# Shaping a nanobody against a ribonuclease 3 domain

The surface this nanobody covered was a stretch of β-sheet and an adjoining helix on the double-stranded RNA-binding domain of Bordetella pertussis ribonuclease 3. Every structure and every effect on binding described here came from computation, with no experiment behind it.

Target: DAKTLLQEFLQGRKLALPQYTVVATHGAAHSQQFEVECAIPALEIKIVAPGASRRAAEQSAAKVALEAAQA

Starting nanobody: QVQLVESGGGLVQPGGSLRLSCAASGRLFRFTAINWVRQPPGKGLEWVSGIYGGIGEKVYADSVEGRFTIIRDNDKKMVYLQMTSLKTEDTAVYYCAKDLAVYNGDLTGFDSEGQGTQVTVSS

Modelled complex:
Amino acid sequence: DAKTLLQEFLQGRKLALPQYTVVATHGAAHSQQFEVECAIPALEIKIVAPGASRRAAEQSAAKVALEAAQA
Amino acid sequence: QVQLVESGGGLVQPGGSLRLSCAASGRLFRFTAINWVRQPPGKGLEWVSGIYGGIGEKVYADSVEGRFTIIRDNDKKMVYLQMTSLKTEDTAVYYCAKDLAVYNGDLTGFDSEGQGTQVTVSS
Repeated sequence: DAKTLLQEFLQGRKLALPQYTVVATHGAAHSQQFEVECAIPALEIKIVAPGASRRAAEQSAAKVALEAAQA
Repeated sequence: QVQLVESGGGLVQPGGSLRLSCAASGRLFRFTAINWVRQPPGKGLEWVSGIYGGIGEKVYADSVEGRFTIIRDNDKKMVYLQMTSLKTEDTAVYYCAKDLAVYNGDLTGFDSEGQGTQVTVSS
């Protein structure tokens, strides 16, 4: 999964692991969206992504963060 | 880092249309979530719409859904807010902001580098 791939990418470069934070929940009670920030301080990367659950938002943020790290 | 500057505000009649622009800089623009936030006269900040990095999922506040469209152009490093069917209650200073979290009218992590752009909807 994206979180594992990002962890392996960073470990291979001897960089600190990503930090995941739920930064918001919004929307109506029956259609909540979670927003998670994936931060990689050594690379100055901070990605916010949404998901219907904390886990889904974390995976989405990790995927975009990995793309940013490879750019 | 990503830096943001708003423009495109103006005076418009109810029912009218207006497009706001958010000019961005920085190599990570295409990965950065961008939000529009507004401050009506004498009131607190209100989140309006957001667009995420990556595949670019769009989200809208209930009060603007169906009337406003957020658009990202990665090549030009621009985010737009296309507003239609404007109402007097849309009157506000509009800001674009990166990596914003929105929570029930409180805007944790609000980080505007611009001075905003005024939208006035009035007869």

Numbering runs sequentially along each chain, without an antibody scheme. Each step mutated the best design so far, called the parent, and only improvements were carried forward.

## Step 1

The binder received F31->N, G54->F, D99->R and A101->Y. F31 had rested against target V64, E67, A68 and A71, and A101 against target V23; the other two only grazed the target. Against the parent, this was predicted to be a far poorer binder. No reliable pose emerged. Losing the aromatic ring on the helix was a plausible cause, though no mutation was isolated.

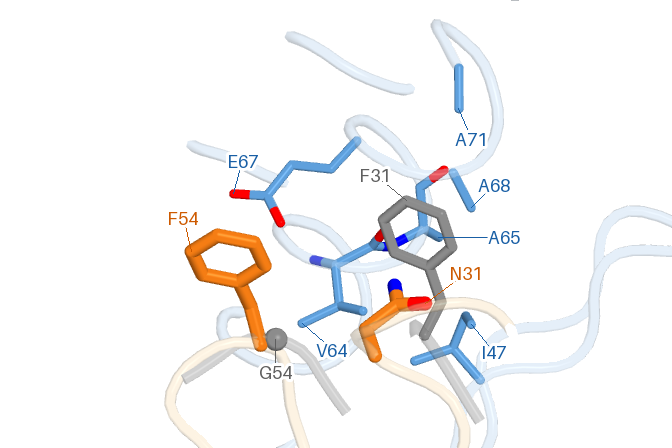
F31->N and G54->F overlaid on the parent's pose, with old side chains gray, new ones orange and target residues, including V64 and A68, blue. Dashes in these pictures mark polar contacts in a single prediction; the text follows the consensus of the predictions, so the two can differ.

## Step 2

A33->K replaced a binder alanine that brushed target V48. The computed comparison favored the mutant, which became the parent. K33 lay against target V48 and formed a salt bridge with target E35, probably outweighing the contact lost between binder A101 and target V23.

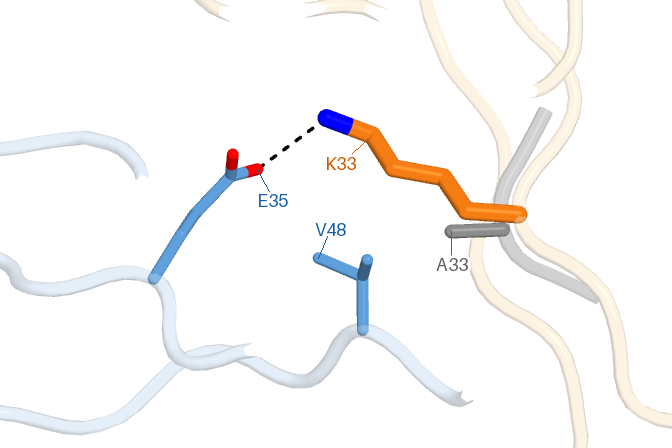
A33->K beside target E35 and V48.

## Step 3

T32->Y and Y52->F came together. Binder T32 had no stable contact, while Y52 hydrogen-bonded to target E35 and covered target V48, A49 and P50. Introducing both raised predicted affinity, and they were kept. Y32 reached target K46 and I47, F52 retained the packing without the hydrogen bond, and binder E57 met target P50. Extra buried surface may explain the gain.

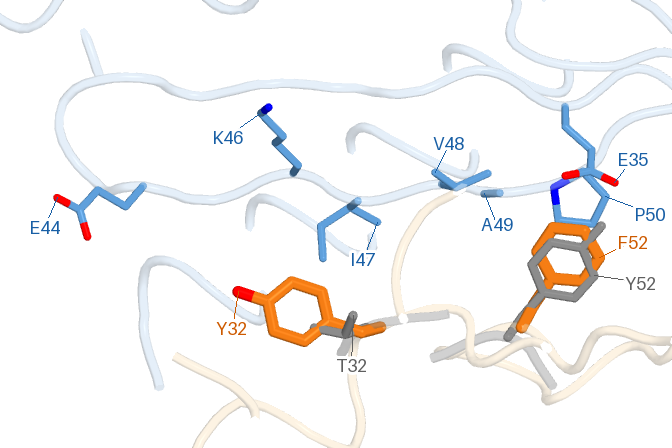
Y52->F and T32->Y with target E35 and K46 through P50.

## Step 4

Next came L28->W, K33->I, L100->M and Y103->I. Binder L28 had touched target I45, K33 held the salt bridge, L100 grazed target V23, and Y103 hydrogen-bonded to target V22's backbone. The variant was predicted to bind far less well than the parent. It could not be placed confidently, so the missing charge and the tryptophan's bulk were only suspects.

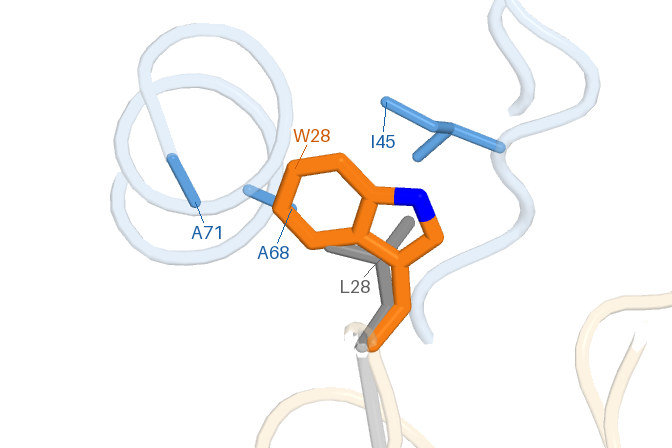
L28->W overlaid on the parent's pose, near target I45, A68 and A71.

## Step 5

F52->W enlarged the binder ring covering target E35, V48, A49 and P50. Modelled binding came out far worse. W52 touched the same residues, but binder E57 lost target P50. The larger ring may have fitted awkwardly, although the contacts hardly explained so large a drop.

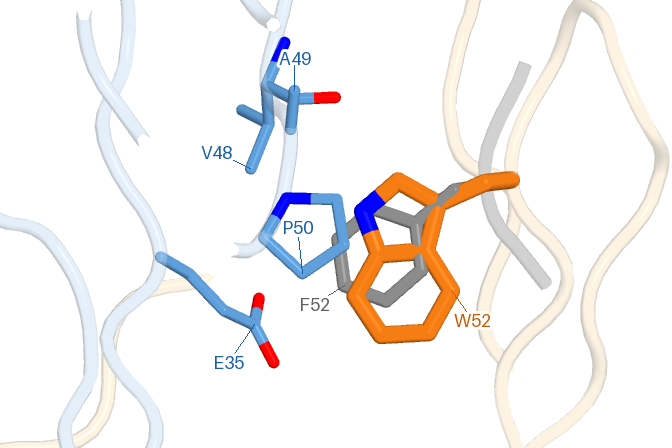
F52->W against target E35, V48, A49 and P50.

## Step 6

This step combined L28->E, F31->Y, F52->Y and G54->S. Binder L28 had contacted target I45, F31 the helix and F52 the sheet, while G54 skimmed target V64. The mutations sharply lowered predicted affinity. Both tyrosines kept their packing, and Y52 bonded to target E35, but binder E28, R27 and E57 lost their contacts. Added polarity probably suited these greasy patches poorly.

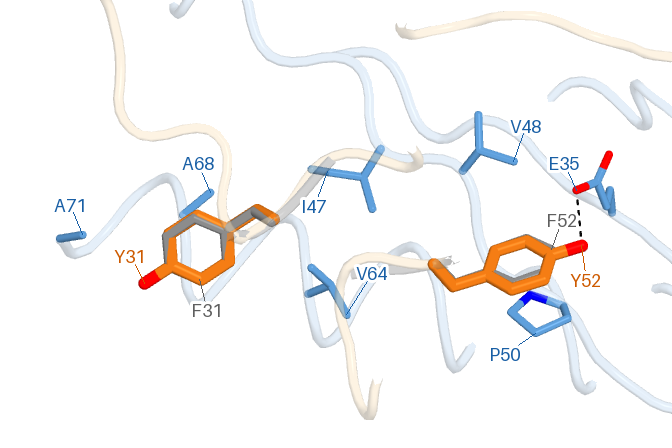
F31->Y and F52->Y with target E35, V48, P50, V64 and A68.

## Step 7

F110->M changed a binder residue with no lasting target contact. Against the parent, binding was predicted to stay about the same. The methionine also made none, consistent with a position outside the interface, and the parent stayed.

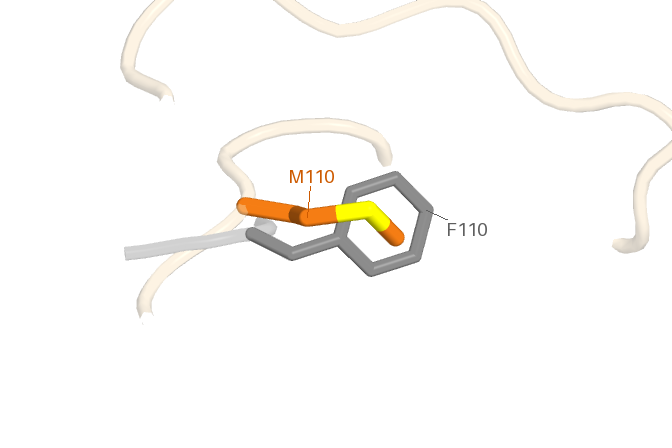
F110->M, with no target residue near enough to draw.

## Step 8

R27->M replaced a binder arginine that hydrogen-bonded to target A71's backbone. The computed comparison went against the mutant. M27 found no steady partner, and renewed contact between binder A101 and target V23 apparently failed to repay the lost bond.

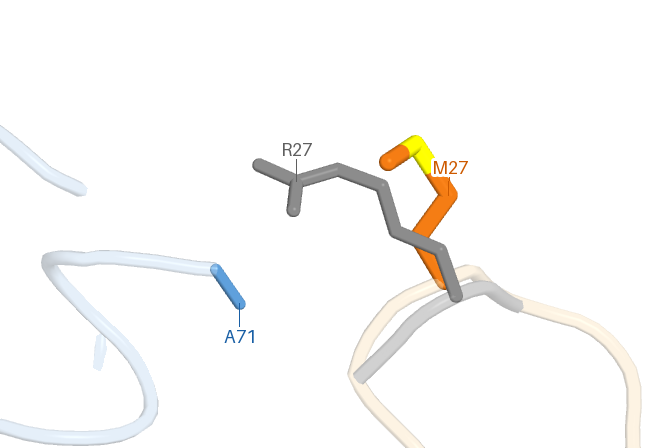
R27->M near target A71.

## Step 9

F52->L and A101->K altered the binder's ring over target V48 and an alanine just reaching target V23. Introducing them left predicted affinity about level, so neither was kept. L52 retained the ring's partners, K101 leaned on target V23, and a few contacts appeared elsewhere. Leucine seemed an adequate substitute, at least in this pairing.

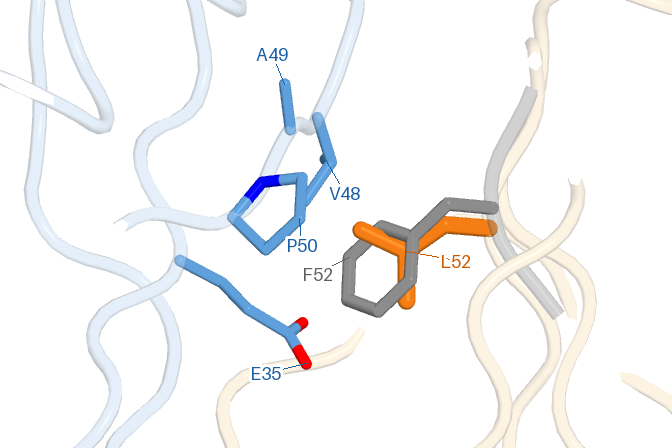
F52->L against target E35, V48, A49 and P50.

## Step 10

The mutations were Y32->T, F52->W, E57->K and Y103->F. Binder Y32, F52 and E57 had lined target K46 through P50, while Y103 held target V22 and V23. Compared with the parent, a far poorer binder was predicted. The pose shifted, W52 kept only target V48, and the other mutated residues had no stable contacts. Step 5 made tryptophan a likely contributor.

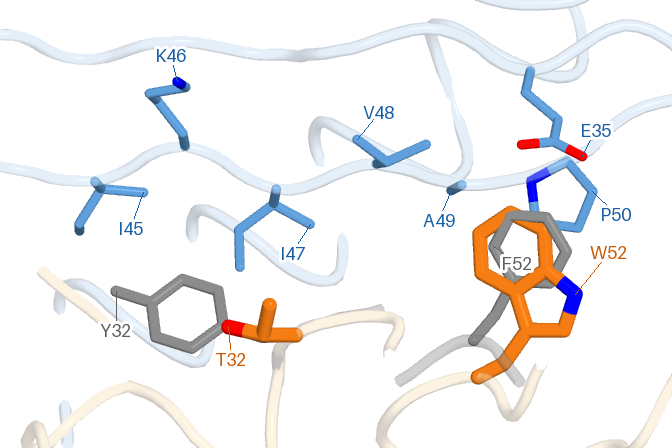
F52->W and Y32->T with target E35 and I45 through P50.

## Step 11

G56->D, A101->R, Y103->F and F110->M went in together. Binder G56 and F110 lacked steady contacts, A101 grazed target V23, and Y103 touched it while bonding to target V22's backbone. Modelled binding improved, and all four were carried forward. F103 spread across target V22 through T25, R101 rested on target V23, and binder I55 gained target A49 and V64. Broader packing probably outweighed the lost hydrogen bond, though no single mutation could be credited.

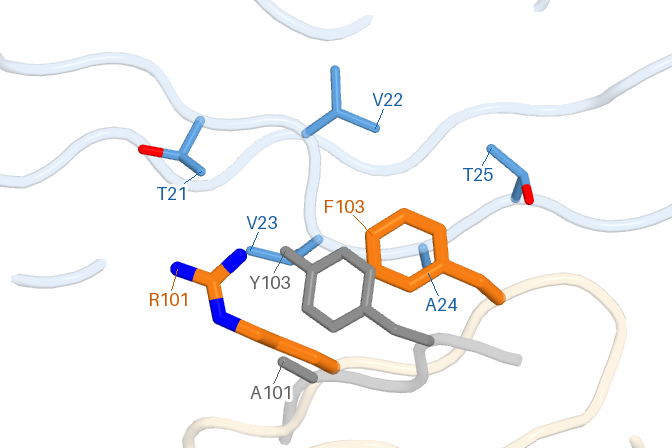
Y103->F and A101->R along target T21 through T25.

## Step 12

G53->Q, K98->R, F103->V and G105->S followed. Binder F103 had covered target V22 through T25, while G53, K98 and G105 skimmed target V64, K46 and T25, respectively. Introducing the set lowered expected affinity. V103 hardly reached the strand, R98 sat near the like-charged target K46, and binder I55 left its previous partners. Those costs apparently exceeded gains such as S105's backbone bond to target T25.

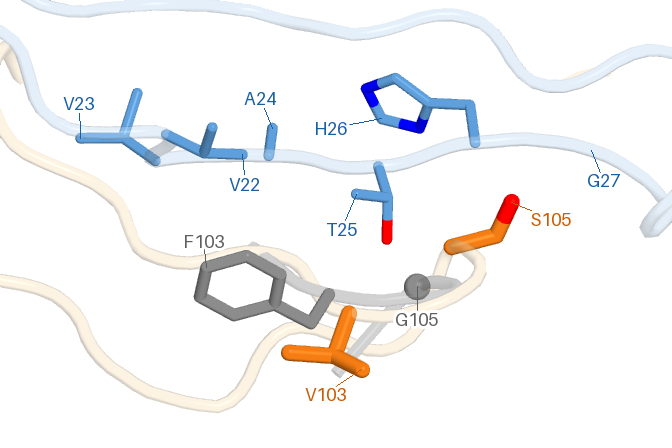
F103->V and G105->S along target V22 through G27.

## Step 13

F52->Y and D111->Q changed the binder's ring beside target E35 and an aspartate lightly touching target K46. The pair was predicted to bind more weakly than the parent. Y52 regained its hydrogen bond to target E35, and Q111 had no steady contact. Burying the hydroxyl may have cost more than the bond returned, or the lost negative charge may have mattered.

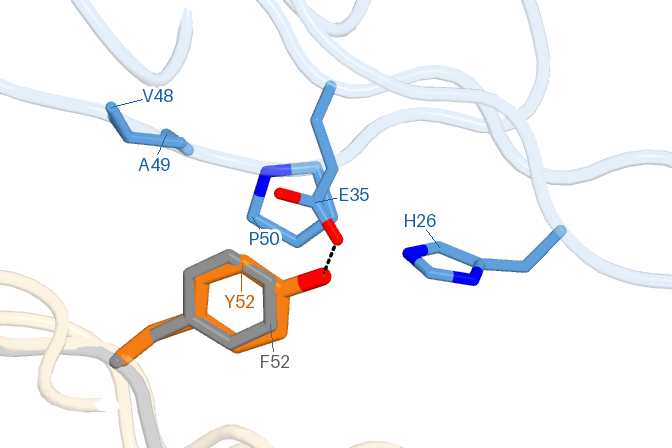
F52->Y with target H26, E35, V48, A49 and P50.

## Step 14

This step brought Y32->W, K33->E, V59->W and G105->L. Binder Y32 had covered target K46 and I47, K33 paired with target E35, and the others made glancing contacts. Computed binding fell far below the parent's. W59 gained packing and binder R101 paired with target E37, but W32 disengaged, E33 faced target E35, and binder V102 lost its backbone bonds. Repulsion and broken strand pairing were likely causes.

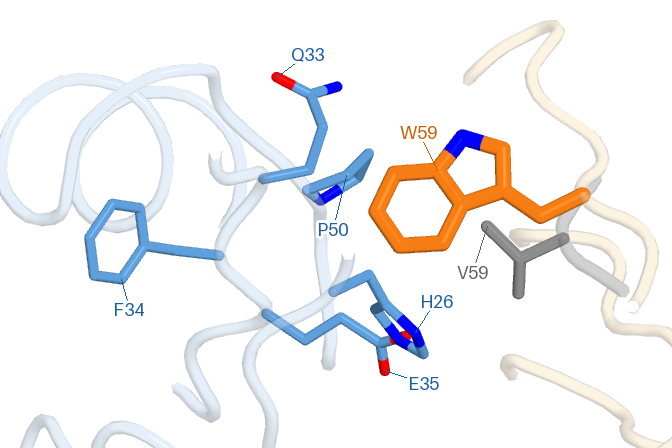
V59->W with target H26, Q33, F34, E35 and P50.

## Step 15

I55->L, D99->N, V102->K and F103->Y were combined. Binder I55 had touched target A49 and V64, D99 sat near target E37, V102 made backbone bonds to target V23 and T25, and F103 covered that strand. The mutations reduced predicted affinity. K102 merely brushed the strand and the others had no stable contacts, which probably outweighed any relief of repulsion from target E37.

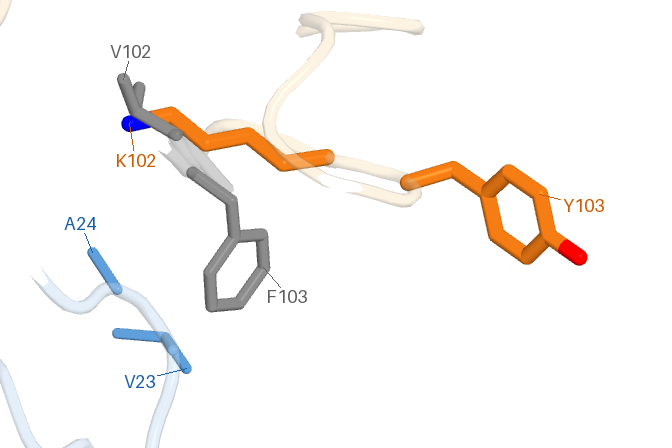
V102->K and F103->Y near target V23 and A24, with the parent overlaid on the new pose.

## Step 16

V102->R changed the binder residue whose backbone paired with target V23 and T25. Against the parent, predicted binding was essentially unchanged, and the parent stayed. R102 kept those bonds and added a salt bridge to target E35, while binder G105 bonded to target T25 and binder W47 lost target H26. Gains and losses may have cancelled.

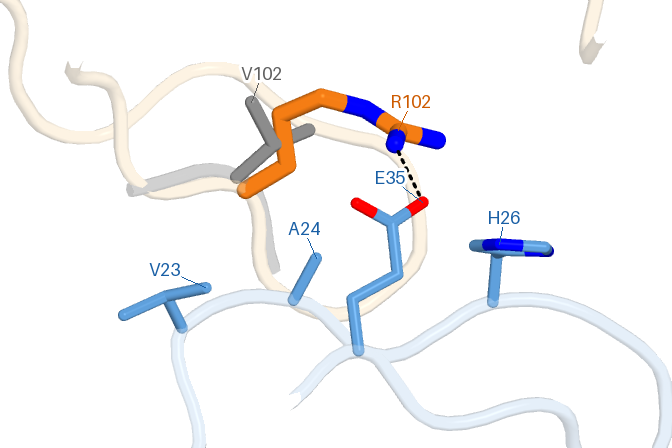
V102->R with target V23, A24, H26 and E35.

## What this target wants

The best design came from step 11 and was predicted to bind far better than the start. It carried T32->Y, A33->K, Y52->F, G56->D, A101->R, Y103->F and F110->M.

Final nanobody: QVQLVESGGGLVQPGGSLRLSCAASGRLFRFYKINWVRQPPGKGLEWVSGIFGGIDEKVYADSVEGRFTIIRDNDKKMVYLQMTSLKTEDTAVYYCAKDLRVFNGDLTGMDSEGQGTQVTVSS

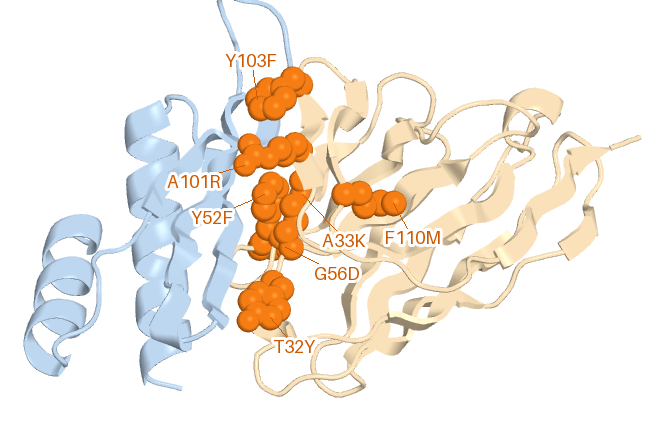
The final complex, with the target pale blue, the binder pale orange and side chains differing from the start as orange spheres.

The predictions favored lysine at binder position 33 against target E35, arginine at 27 for target A71's backbone, and phenylalanine, or perhaps leucine, at 52. Evidence from combined mutations supported binder L28, F31, Y32, I55 and F103 as the surrounding hydrophobic contacts. Binder position 102 appeared to need its backbone pairing with target V23 and T25, which valine and arginine both allowed.

The clearest thing to avoid was tryptophan at binder position 52. Variants with tyrosine there, an acid at 33, polar replacements at 28 and 31, or valine at 103 were also predicted to bind worse, though always alongside other mutations.